A serine in a surface loop marks the site we are looking at on our target, a bacterial LicD family protein. In the starting design, an antibody Fv, the third heavy-chain loop surrounds this serine with hydrogen bonds, while the light chain covers an aromatic patch nearby. Every structure and outcome here is computed, with binding predicted from a model's rating of the interface and never measured.

Here is the target: MIPELIEIARSPWPILPAGIHRADFAAVERRFASNKKRRELFGGLIEASRILNRAGCQHLFLDGSFVTKKPIPNDYDVCWDPHGVDRQLMDPVFFDFRNNRAAQKERFGGEFFPSTSQASPFGPSFLEFFQIEKSSGKQKGIIKVQLDADSLLS

And here is the starting design: VH: QVQLVQSGAEVKKPGSSVKVSCKASGYTFTSYGISWVRQAPGQGLEYLGYIDIKSDMKNYNDKFKGRVTITADKSTSTAYMELSSLRSEDTAVYYCARTLNYGGGLAIDVWGQGTMVTVSS VL: DVVMTQSPLSLPVTLGQPASISCRSSQSSLEANGKPNLYWFQQRPGQSPRRLIYKVSNRDSGVPDRFSGSGSGTDFTLKISRVEAEDVGVYYCMQSNIFSITFGQGTKLEIK

Predicted structure:
């Protein structure tokens, strides 16, 4: 269930309250795919999620301006869970970090990070990192989607 | 100080199994993973697999998939590698290595002392 | 899969002279901040490997400044500005992603 977005000091848009919020892609679509740009981003997110699921990824975590009140987000951020993933089935684009993940953005409209990998040496994991609001340092929310059995991926 | 101390040398017959232990100290065990790497006499380094201690995520080199099992015990800060169906070409020194999973890559920094496994009839 | 190719495989050097070891990767591998996942290790005779260089060019703690790493894309170099007797051993490059680790074949450095 996706909670109401909240205002925090120094954030220009309402954002998800702290915590990992479980939702399916149908709920994500209803809440966030409200205009043409957002529907394009959501389409890319669905395509990437199907590829990840075929490779064995069981869930992912959705973040970025897409899950805020920002009217026209440029992209989204995904932390995908590497547990159970078969490297031989993975699309190499998910390992392509050149030019700030330009190939990922071109193909899917978002950026993709392995959730358990640390964002810097001795720092937070990517999952933890994306739960920190950059300008304030305060906790923010992230959406967890289970990919197996999601109605929009089948 | 960071240390990885491995179990002692083993002599094994073909077809048997070996389990090598790797006791970690001097750091937070769950903050890193452990990789296993072997080196046959006079040869280079060969990756066997990896375990992320916190998440229990495991990766194996496909060459050894089905014969290698990597586990860890958080309560004793110890990782294990078991190699089954041993052959003479499995004769090697087996290393554990502390491995940081960051930036989408695996970074080995500290190595154990190695465990000699000899497979002979 | 990634193949890492080192050259030369054998490197006899006169004490005090420079040494250079090349490592080529069949595929580029970068971390999320754009730096290559490329490392150098030294293995002295009878010892475990020791990390010298991480992320192409960063010396590990306690590594003498005569060791330096450089390169980008798929082509990387380890240099020793003045070889000392303690530098004898085998040098390995390594590249990784979250699912795999690949080593070069090794370069044996010996004193002439």

HC and LC mark the binder's heavy and light chains, each numbered sequentially, and residues without a chain label belong to the target. Each mutant is built on the running best and compared with it.

## HC Gly103Ser

We begin in CDR-H3, where the backbone of HC Gly103 hydrogen-bonds to Ser117 and Gln118. With serine there, computed binding holds level, and we keep the starting design. Both bonds survive, presumably because they need no particular side chain, although HC Leu100 loses touch with Pro121.

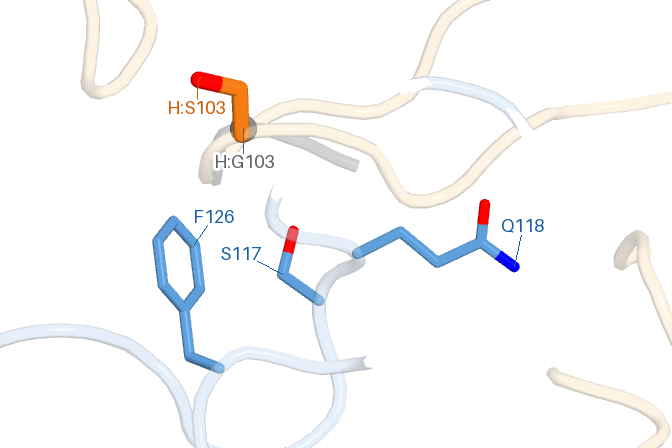
HC Gly103Ser, with the old residue in gray, the new in orange, and the target's Ser117, Gln118 and Phe126 in blue. The close-ups each come from a single predicted structure, whose polar contacts are dashed; some don't hold up in repeat predictions, and the text doesn't count them.

## HC Gly104Pro

Next door, HC Gly104 also bonds to Ser117 through its backbone. Changing it to proline is expected to hurt, and the mutation is dropped. The mutant cannot be placed reliably, but proline lacks an amide hydrogen and restricts the backbone, and either could disturb this loop.

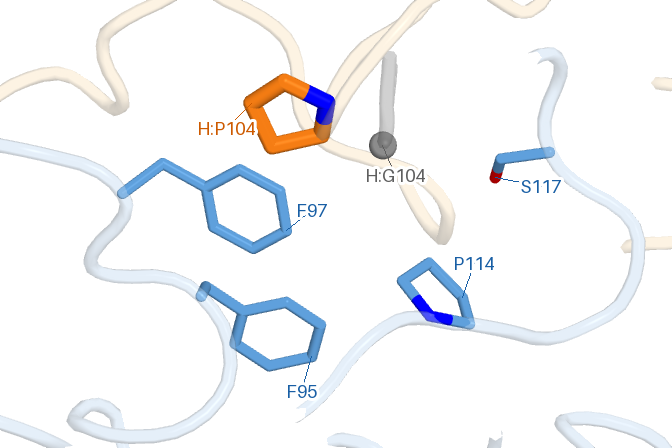
HC Gly104Pro, with the target's Phe95, Phe97, Pro114 and Ser117.

## HC Asp52Tyr and LC Phe99Arg

Now we change both chains. HC Asp52 only grazes Thr116, whereas LC Phe99 nestles among Trp80, Pro82, Val85, Arg87 and Phe95. Together, the mutations rank far worse and are discarded. There is no dependable structure to inspect. Putting a charge into a largely nonpolar pocket beside Arg87 looks costly, but we cannot separate that from the bulkier tyrosine.

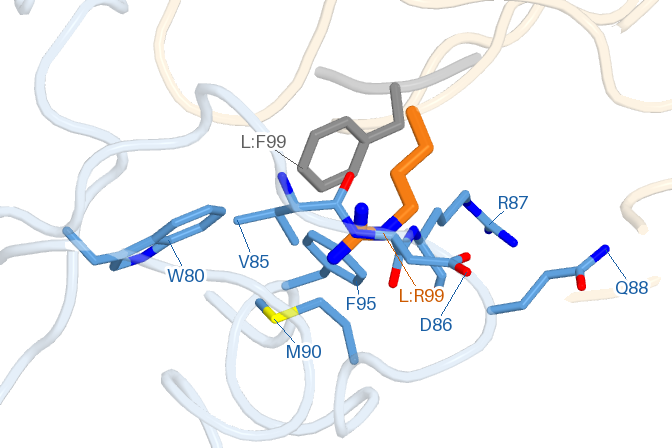
LC Phe99Arg, overlaid on the earlier design's pose, with target residues including Trp80, Val85, Arg87 and Phe95.

## HC Asn101Arg

Back in CDR-H3, HC Asn101 rests against Ser117, hydrogen-bonds to it, and pairs backbones with Gln118. Arginine comes out far behind in the prediction, so the starting design stands. How this mutant would sit is uncertain; the long side chain probably cannot fit where the compact amide does.

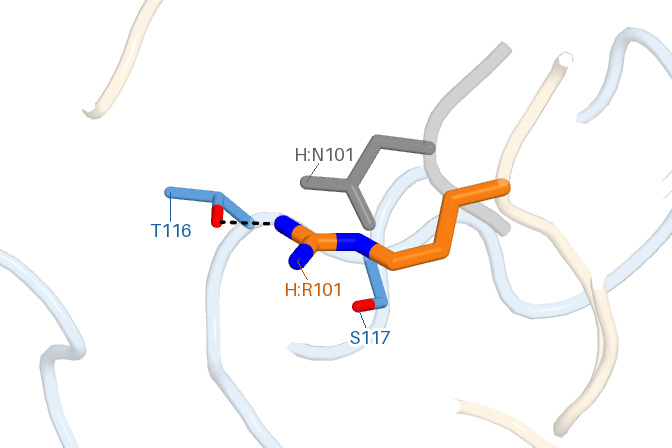
HC Asn101Arg, beside the target's Thr116 and Ser117.

## LC Ala32Met

In CDR-L1, LC Ala32 touches Phe97 and Phe126 and makes a backbone hydrogen bond to Arg101. The methionine mutant ranks about the same and is not kept. It retains both phenylalanine contacts but loses the bond, while HC Met57 reaches Thr116 and HC Tyr102 reaches Ala119. Gains and losses may simply cancel.

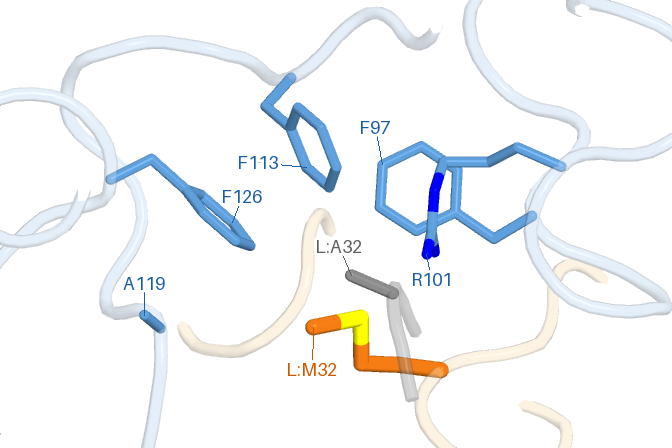
LC Ala32Met, with target residues including Phe97, Arg101 and Phe126.

## HC Asn101His

We return to HC Asn101, the partner of Ser117 and Gln118, this time with histidine. Computed binding goes down sharply, and asparagine stays. No trustworthy arrangement emerges. Histidine can form hydrogen bonds, but its ring may be too bulky or present them at an unsuitable angle.

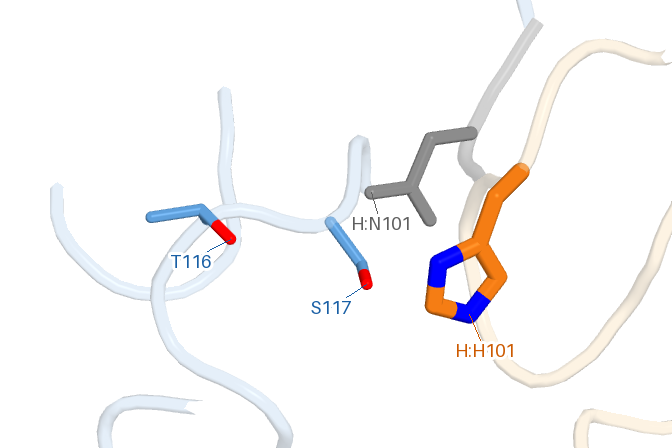
HC Asn101His, beside the target's Thr116 and Ser117.

## LC Glu31Asp

LC Glu31, in CDR-L1, just brushes Phe97, and aspartate keeps its charge on a side chain one carbon shorter. This mutant is predicted to bind far more tightly and becomes the running best. The aspartate still only brushes Phe97. Elsewhere, HC Asp62 settles against Gln88 and HC Tyr102 against Ala119, while HC Leu100 leaves Pro121 and LC Ile98 leaves Pro82. These shifts do not explain so large a gain.

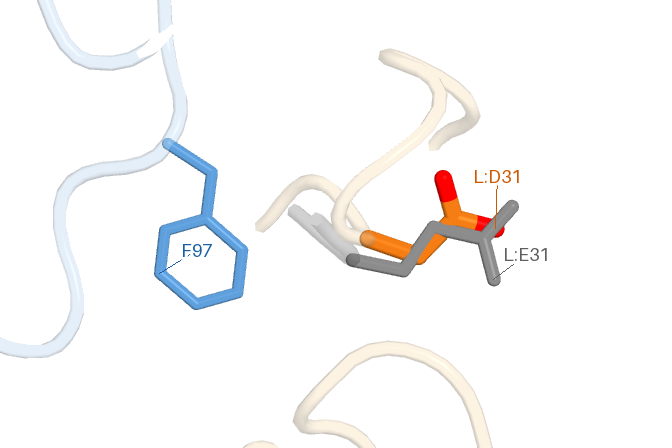
LC Glu31Asp, near the target's Phe97.

## HC Asn101Glu

On that new background, glutamate replaces HC Asn101 at Ser117 and Gln118. It ranks far worse, and we set it aside. Once more, the complex cannot be modelled with confidence. Arginine, histidine and glutamate differ in charge but are all larger than asparagine, which suggests that size and hydrogen-bond geometry govern this position.

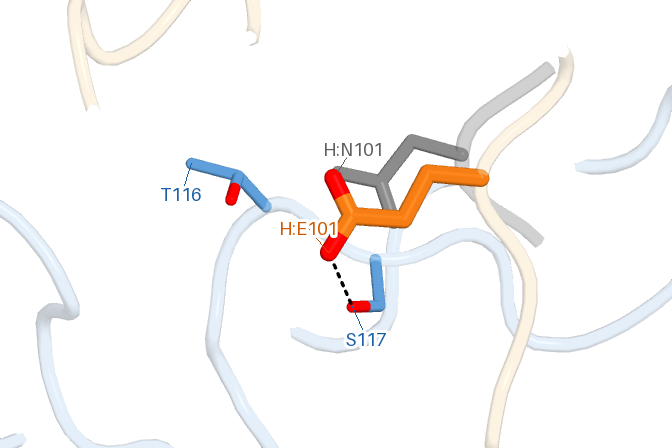
HC Asn101Glu, beside the target's Thr116 and Ser117.

## HC Lys54Glu and LC Ala32Phe

In the running best, HC Lys54 of CDR-H2 makes only glancing contact with Glu128, and LC Ala32 still meets Phe97, Phe126 and Arg101. This pair of mutations is expected to hurt badly, and neither goes forward.

The glutamate finds no stable partner. The phenylalanine extends its contacts to Pro114 and Ser117 but gives up the Arg101 bond. LC Ile98 gains Trp80 and Pro82, while HC Met57 loses His83 and HC Asp62 loses its Arg87 salt bridge and its packing against Gln88. Repulsion from Glu128, crowding by the ring, or both could be responsible.

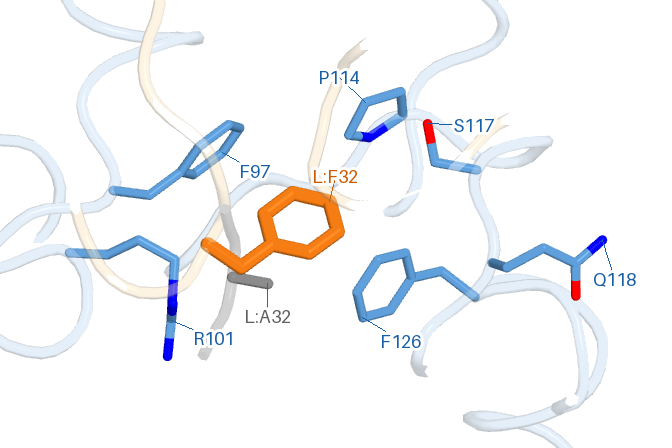
LC Ala32Phe, with target residues including Phe97, Arg101, Pro114, Ser117 and Phe126.

## HC Met57Tyr and HC Leu100Met

HC Met57, in CDR-H2, lies against Pro82 and His83, while HC Leu100, in CDR-H3, scarcely reaches Gln118. The double mutant comes out ahead in the prediction and takes over as the running best.

Tyrosine keeps both contacts and adds a backbone hydrogen bond to His83, and the new methionine leans on Pro121 and Phe122. Packing is lost between HC Asp62 and Gln88, and between LC Phe99 and Pro82. From this mutant alone, we cannot tell which mutation matters.

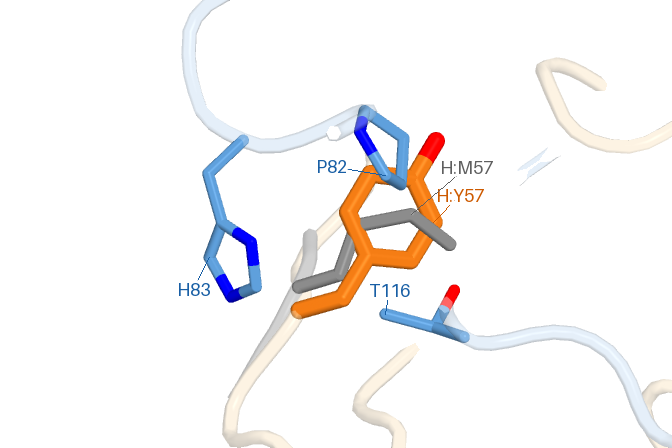
HC Met57Tyr, with the target's Pro82, His83 and Thr116.

## HC Met100Leu

What happens if HC Met100, resting on Pro121 and Phe122, goes back to leucine? The prediction hardly moves, so methionine remains. Leucine holds only Phe122, and HC Tyr102 gains a backbone hydrogen bond to Ser117. Either nonpolar side chain seems adequate here.

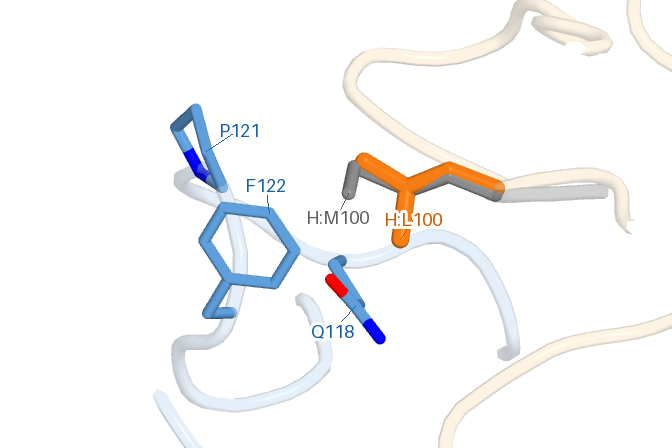
HC Met100Leu, with the target's Gln118, Pro121 and Phe122.

## HC Tyr57Met

The complementary mutant restores methionine at HC Tyr57, which covers Pro82 and His83 and bonds to the latter. It is predicted to bind more weakly, so we keep tyrosine. Methionine touches Pro82 alone. HC Ser55 also loses Thr116, and LC Phe99 trades Met90 for Pro82. The two reversions point to tyrosine as the main source of the pair's gain, perhaps because its rigid ring steadies the loop against His83.

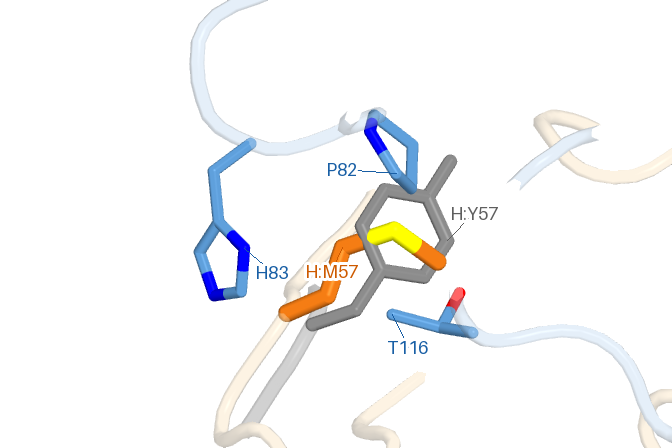
HC Tyr57Met, with the target's Pro82, His83 and Thr116.

## LC Leu30Val

In CDR-L1, LC Leu30 now sits against Arg98. With the smaller valine, computed binding goes up, giving us a new running best. Valine contacts both Phe97 and Arg98, and LC Ile98 picks up Phe95, though LC Ala32 lets go of Phe97. A shorter branched side chain may let the light chain fit the aromatic patch more closely.

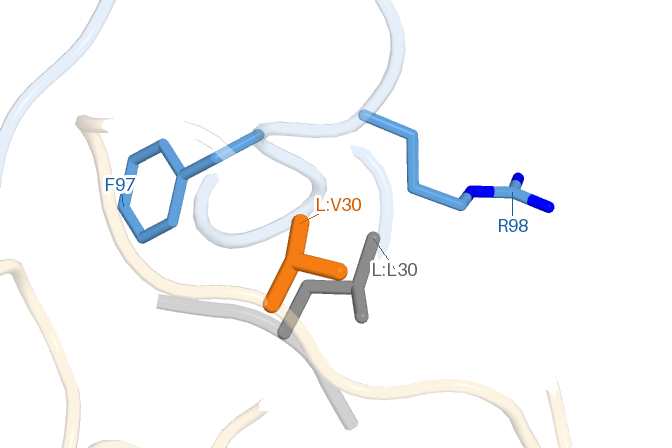
LC Leu30Val, with the target's Phe97 and Arg98.

## HC Asp56Thr

HC Asp56, in CDR-H2, skims His83. Threonine leaves the ranking essentially unchanged and is not adopted. Its contact with His83 is just as light, while LC Ala32 regains Phe97. The charge at this peripheral position apparently matters little.

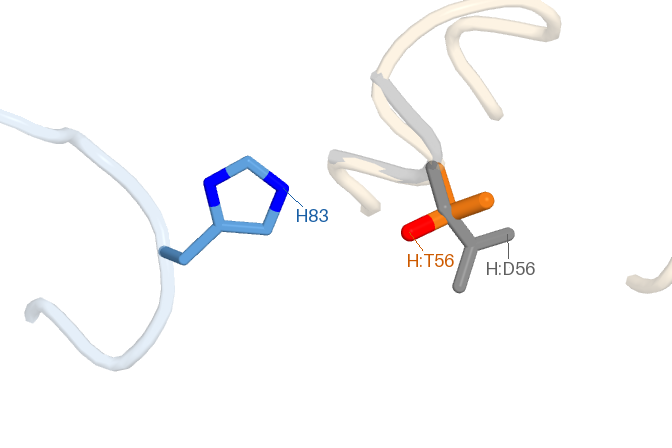
HC Asp56Thr, near the target's His83.

## The overall picture

The best design overall carries HC Met57Tyr, HC Leu100Met, LC Leu30Val and LC Glu31Asp. It ranks far better than the start, and its interface is predicted with confidence.

Here is its sequence: VH: QVQLVQSGAEVKKPGSSVKVSCKASGYTFTSYGISWVRQAPGQGLEYLGYIDIKSDYKNYNDKFKGRVTITADKSTSTAYMELSSLRSEDTAVYYCARTMNYGGGLAIDVWGQGTMVTVSS VL: DVVMTQSPLSLPVTLGQPASISCRSSQSSVDANGKPNLYWFQQRPGQSPRRLIYKVSNRDSGVPDRFSGSGSGTDFTLKISRVEAEDVGVYYCMQSNIFSITFGQGTKLEIK

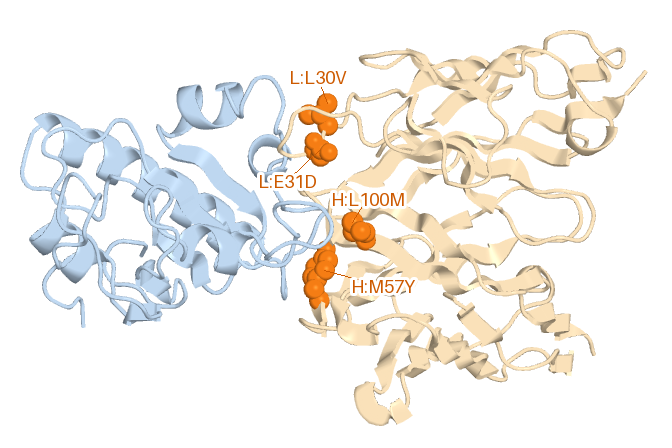
The whole final complex, with the target in pale blue, the binder in pale orange, and side chains that differ from the start as orange spheres.

So what does this target want? At Ser117 and Gln118, the predictions favor a close-fitting, hydrogen-bonding CDR-H3, with asparagine at HC 101, a small residue at HC 103, and glycine over proline at HC 104. Methionine or leucine serves at HC 100, beside Phe122. In CDR-H2, they favor tyrosine at HC 57, against Pro82 and His83.

Around Phe97, they prefer short side chains: valine at LC 30 and especially aspartate at LC 31, with alanine sufficient at LC 32. The best model also keeps LC Phe99 in the pocket by Trp80 and Phe95, along with salt bridges from HC Lys54 to Glu128 and from HC Asp62 and LC Asp1 to Arg87.

The clearest thing to avoid is a larger residue at HC 101. The predictions also disfavor HC Asp52Tyr with LC Phe99Arg, and HC Lys54Glu with LC Ala32Phe, though we can judge those mutations only as pairs.